Biochemist: The target is an Alteromonas acyl-CoA thioesterase: MAHPTTTFRFLAEPTDVNFGGNVHGGIVMKWIDQAAYACAAQWSKCYCVTVSANGIRFIKPIKVGQLVEITACLVHTGASSMHIYVVVKSGDATANTTSVANRCFITFMAVDCDGKPVHVPSYVPEDEQHMQLELVAMHAKDFAKQLDSDFTENIGVH

The starting design is a 64-residue minibinder: MSRYFKKGRKTFFFINKDGEVFHVIKYKSERESFADVFNKAFNQALDKFLDLDDEEFEVVVVDD

How does it sit?

Structural biologist: Its helix lays Phe34, Phe38 and Phe42 against the target around Gly25 and Met29. Its third strand pairs with the target's backbone near Ile56, while its sheet meets the target helix bearing Leu147. All structures and outcomes here are computed, with no experimental confirmation.

Biochemist: Does Phe38Leu strengthen the binder's hold?

Structural biologist: Phe38 rests against target Gly25, Gly26, Met29, Ile56 and Phe58. With leucine, predicted binding gets weaker. No reliable pose emerges, but leucine may underfill this site.

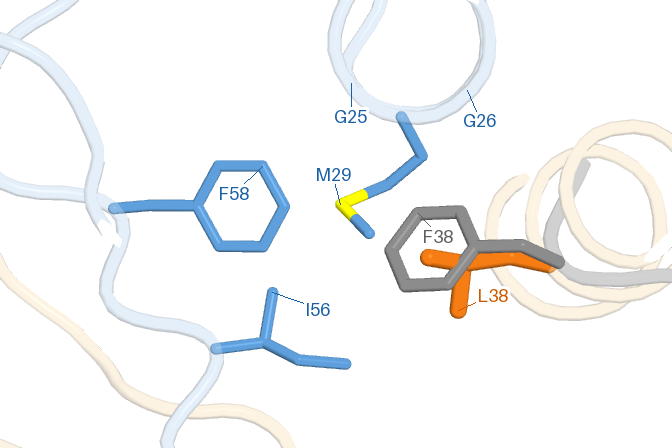
Phe38Leu near target Met29, Ile56 and Phe58, with the old side chain gray, the new orange and target residues blue. Only one of the repeated predictions is pictured each time, with dashes for its possible hydrogen bonds; a bond that most other predictions lack is treated as absent in the text.

Biochemist: What follows from Ser2Asn, Phe38Gln and Phe57Asp?

Structural biologist: Ser2 has no steady contact, Phe38 occupies that same site, and Phe57 meets target Phe58 through side chain and backbone. Decline is the prediction, and a large one. The mutant's placement is uncertain; making two aromatic residues polar probably sacrifices hydrophobic packing.

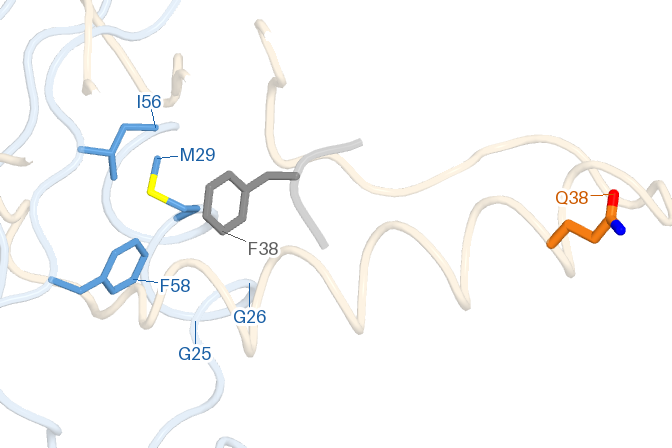
Phe38Gln overlaid on the earlier pose, near target Met29 and Phe58.

Biochemist: How would you summarise Phe5Tyr with Phe13His?

Structural biologist: Phe5 lies along target Thr50 to Ser52, and Phe13 against target Leu147, Asp148 and Phe151. Reduced binding is predicted. Added polarity at either site could be responsible, but there is no dependable structure to inspect.

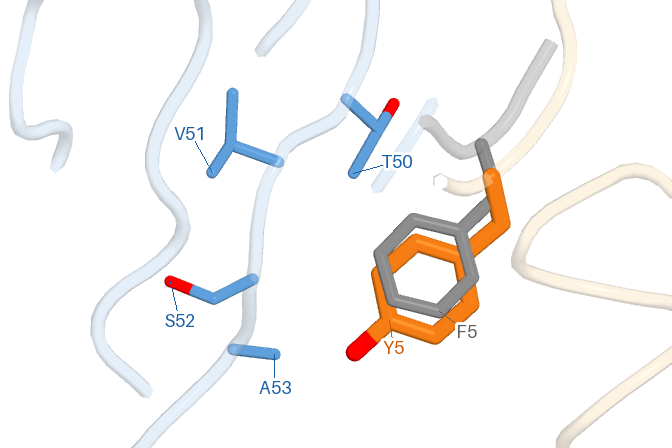
Phe5Tyr beside target Thr50, Val51 and Ser52.

Biochemist: Is the binder improved by Tyr4Ser and Glu58Phe?

Structural biologist: Tyr4 makes a backbone hydrogen bond to target Thr50, and Glu58 touches target Gly55 and Arg57. It appears not; predicted binding hardly changes. Ser4 keeps that bond and adds one to target Tyr47, while the new phenylalanine also reaches target Ile56 and Phe143. The extra contacts bring no evident gain, so the starting design remains the baseline.

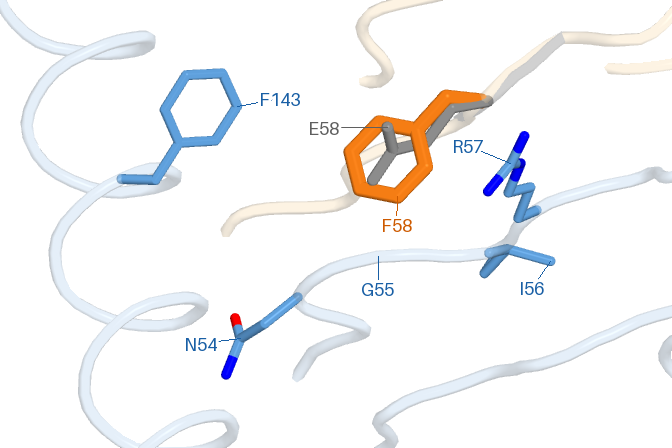
Glu58Phe near target Ile56, Arg57 and Phe143.

Biochemist: Do Ser2Tyr, Phe57Gly and Val60Leu tighten the hold?

Structural biologist: Ser2 lacks a steady partner, Phe57 leans on target Phe58, and Val60 meets target Phe143, Ala144 and Leu147. No, modelled binding gets much weaker, with no trustworthy pose. Glycine may loosen the loop, or leucine may crowd the target helix.

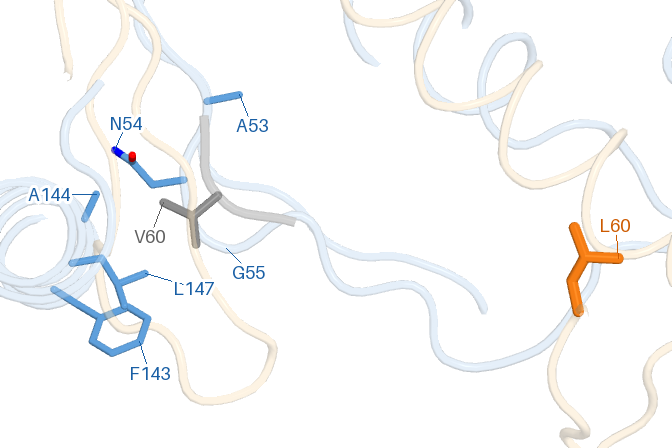
Val60Leu overlaid on the earlier pose, near target Phe143, Ala144 and Leu147.

Biochemist: What verdict describes Glu55Met?

Structural biologist: Glu55, in a loop, only grazes target Phe58. Improvement is predicted, and Met55 joins the baseline. Methionine is just as peripheral, so the contacts don't explain the gain.

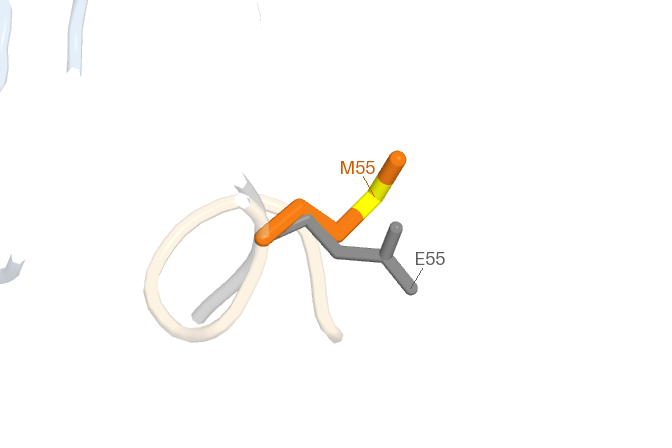
Glu55Met, with no target residue close enough to draw.

Biochemist: What is the overall effect of Tyr4Phe with Phe38Tyr?

Structural biologist: Tyr4 bonds to target Thr50 through the backbone, and Phe38 sits among target Gly26, Met29, Ile56 and Phe58. Computed binding is reduced, and the pose is unresolved. A hydroxyl may suit that greasy site poorly, though Tyr4Phe could contribute.

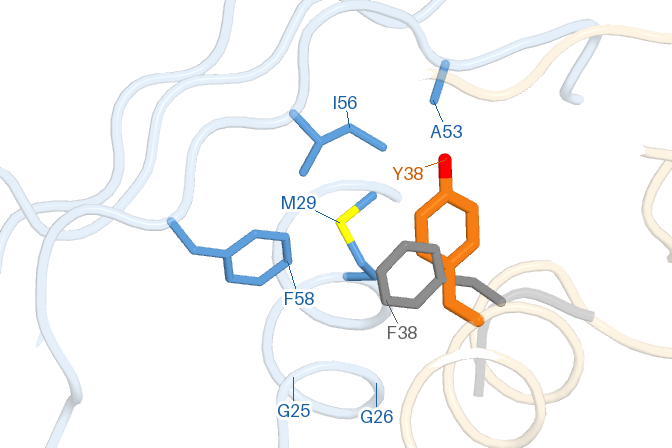
Phe38Tyr near target Met29, Ile56 and Phe58.

Biochemist: Does Phe34Tyr make a better binder?

Structural biologist: Phe34 nestles against target Met29, Thr50, Ala53 and Ile106. Apparently not; predicted binding worsens sharply. No convincing pose remains, suggesting that this largely nonpolar pocket cannot accommodate the extra hydroxyl.

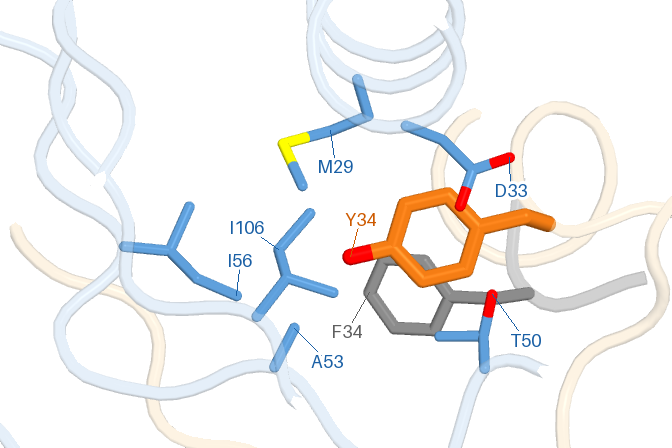
Phe34Tyr among target Met29, Ala53 and Ile106.

Biochemist: Do Phe13Tyr and Phe42Tyr strengthen binding?

Structural biologist: Phe13 contacts target Leu147, Asp148 and Phe151; Phe42 contacts target His24, Gly25 and Phe58. Yes, predicted binding strengthens, and both are carried forward. The rings keep their partners and Tyr13 adds a hydrogen bond to target Asp148, although binder Tyr4 loses its backbone bond. The new bond plausibly helps, but neither mutation is tested alone.

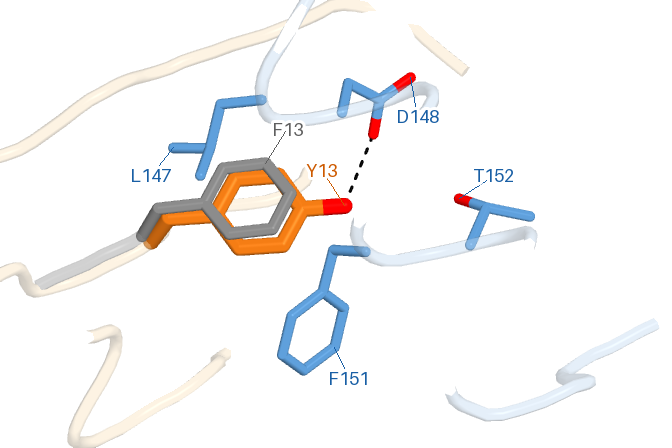
Phe13Tyr beside target Leu147, Asp148 and Phe151.

Biochemist: Give me a verdict on Met55Arg, Phe57Leu and Val59Leu.

Structural biologist: Met55 brushes target Phe58, Phe57 rests on it, and Val59 touches it while pairing with target Ile56. Decline, predicted to be steep. The pose is uncertain, but the leucines preserve hydrophobicity, so shape may matter here, as may arginine's charge.

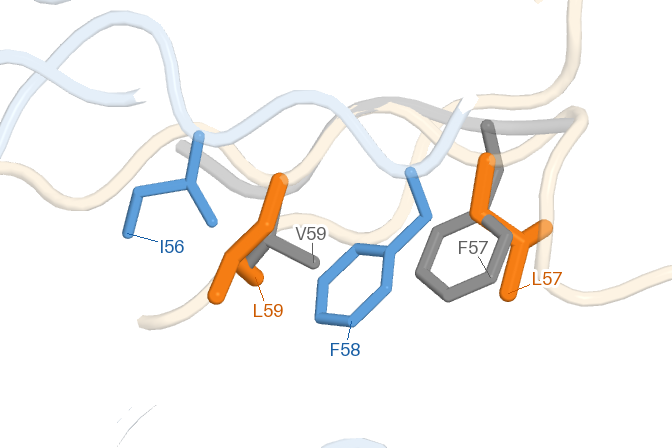
Val59Leu and Phe57Leu overlaid on the earlier pose, by target Ile56 and Phe58.

Biochemist: Can you sum up Arg3His, Glu58Ser and Val61Ile?

Structural biologist: Arg3 forms a salt bridge with target Asp33 and touches target Tyr37 and Tyr47; the other two only skim the region around target Ile56. Enhanced binding is predicted, and all three enter the baseline. His3 hydrogen-bonds to target Asp33, Ser58 stays marginal, and binder Tyr4 regains its backbone bond. Ile61 now presses against target Ile56, so its extra carbon may contribute.

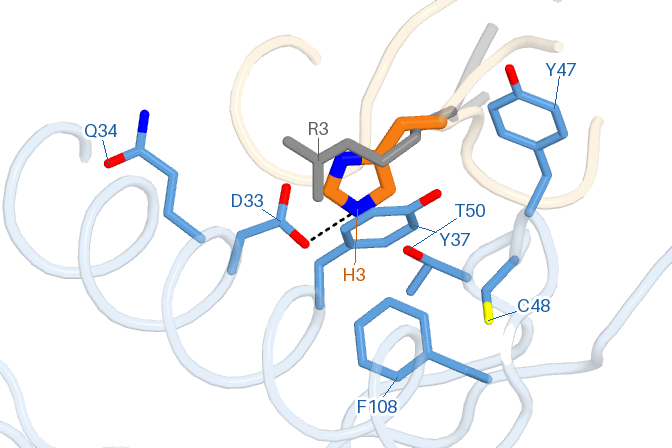
Arg3His near target Asp33, Tyr37 and Tyr47.

Biochemist: Is the binder improved by Lys6Pro?

Structural biologist: Lys6 shares a backbone hydrogen bond with target Thr50. It appears so in the prediction, and Pro6 is kept. Proline lies against target Val51, binder positions 4 and 6 lose their backbone bonds, and His3 shifts from target Asp33 toward Asp112 and Cys113. Proline may stiffen the loop in a useful shape.

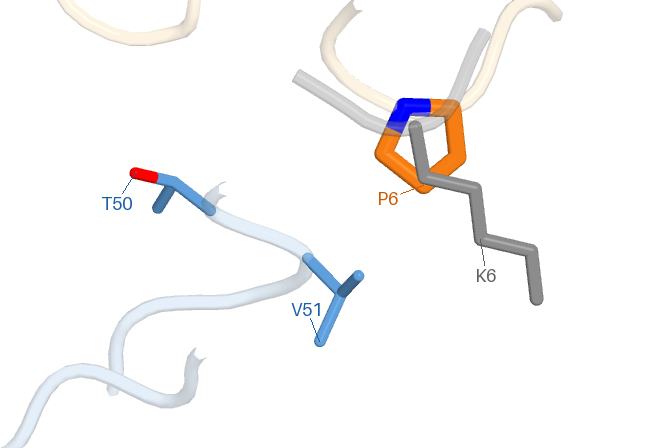
Lys6Pro beside target Thr50 and Val51.

Biochemist: Do His3Gly, Pro6Val and Val59Ala strengthen the grip?

Structural biologist: His3 meets target Tyr47 and Asp112 to Asp114, Pro6 meets target Val51, and Val59 meets target Ile56 and Phe58. No, predicted binding gets far weaker. Val6 restores a backbone bond, but Gly3 makes little contact and Ala59 no longer reaches target Phe58. Lost packing and a floppier loop are plausible causes.

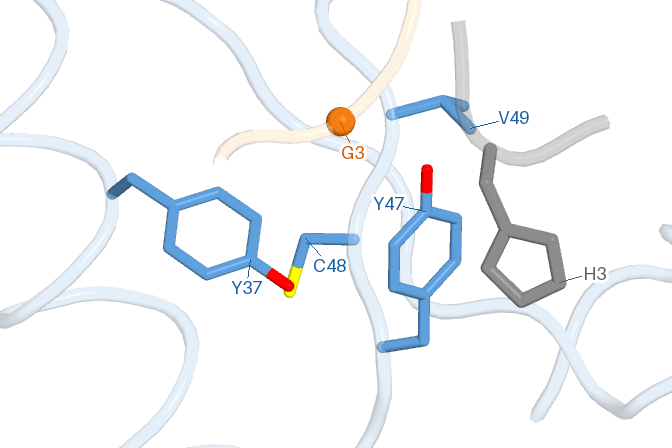
His3Gly near target Tyr37 and Tyr47, with the old binder overlaid on the new pose.

Biochemist: And Tyr42Asn?

Structural biologist: Tyr42 covers target His24 and Gly25. Decline, and the computed drop is large. Asparagine finds no lasting contact, probably because it is too short to replace the ring.

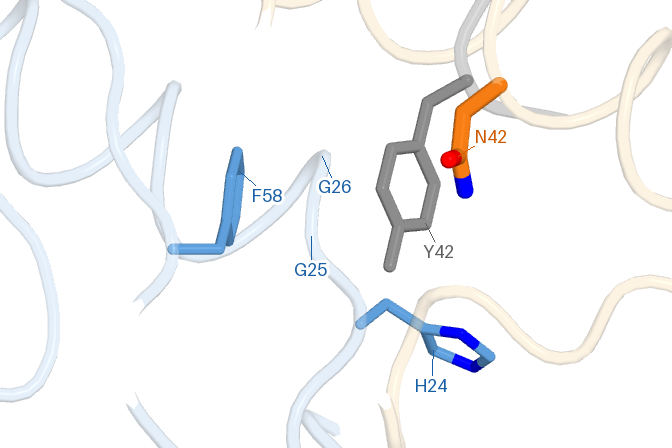
Tyr42Asn near target His24 and Gly25.

Biochemist: What is your summary of Tyr13Phe, Glu56Thr and Phe57Met?

Structural biologist: Tyr13 hydrogen-bonds to target Asp148, Glu56 forms a salt bridge with target Arg57, and Phe57 lies on target Phe58. Reduced binding is expected. Met57 keeps the contacts and Thr56 bonds to the backbone of target Ile59, but the Asp148 bond and the salt bridge disappear. Either loss could matter, as could replacing the ring.

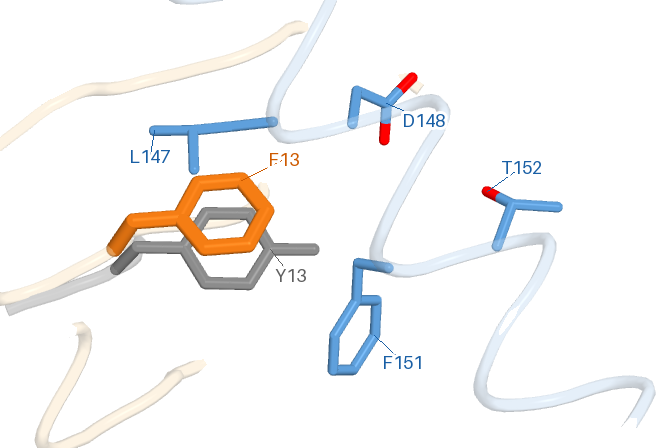
Tyr13Phe beside target Leu147, Asp148 and Phe151.

Biochemist: Does Phe57Tyr improve the binder?

Structural biologist: Phe57 holds target Phe58 by packing and a backbone bond. It seems not; modelled binding worsens. Tyrosine retains both interactions, so the contacts leave this unexplained.

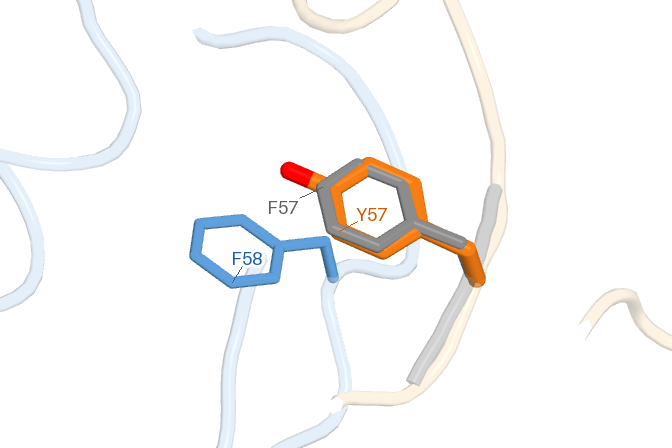
Phe57Tyr beside target Phe58.

Biochemist: Which design comes out best?

Structural biologist: The one carrying Arg3His, Lys6Pro, Phe13Tyr, Phe42Tyr, Glu55Met, Glu58Ser and Val61Ile. It has a confidently modelled interface and is predicted to bind far better than the start: MSHYFPKGRKTFYFINKDGEVFHVIKYKSERESFADVFNKAYNQALDKFLDLDDMEFSVVIVDD

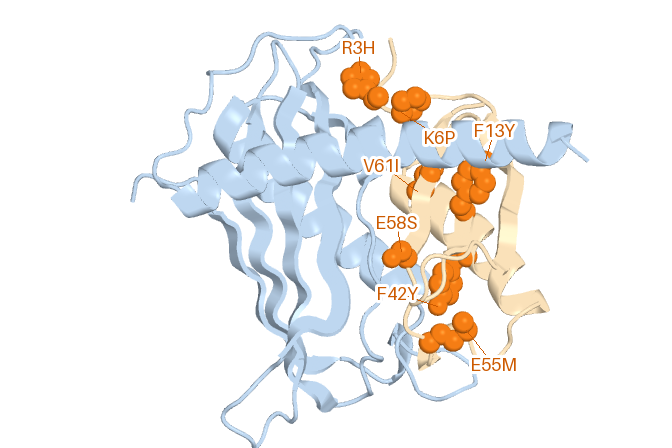
The final complex, with the target pale blue, the binder pale orange and mutated side chains as orange spheres.

Biochemist: So what does this target want from a binder?

Structural biologist: The predictions favor an aromatic helix face: phenylalanine at binder positions 34 and 38 around target Met29, and a ring at 42 over target His24 and Gly25. They favor keeping binder Phe57 and Val59 paired with target Phe58 and Ile56, Val60 against the target helix, and Glu56 by target Arg57. Proline at 6 and methionine at 55 each help, while support for binder Tyr13, His3 and Ile61 comes only from combined mutations.

They disfavor shrinking the central hydrophobic residues or making them polar. Tyrosine depends on location: it fares well at 13 and 42 together, with target Asp148 offering the former a partner, but is best avoided at 34, 57 and probably 38.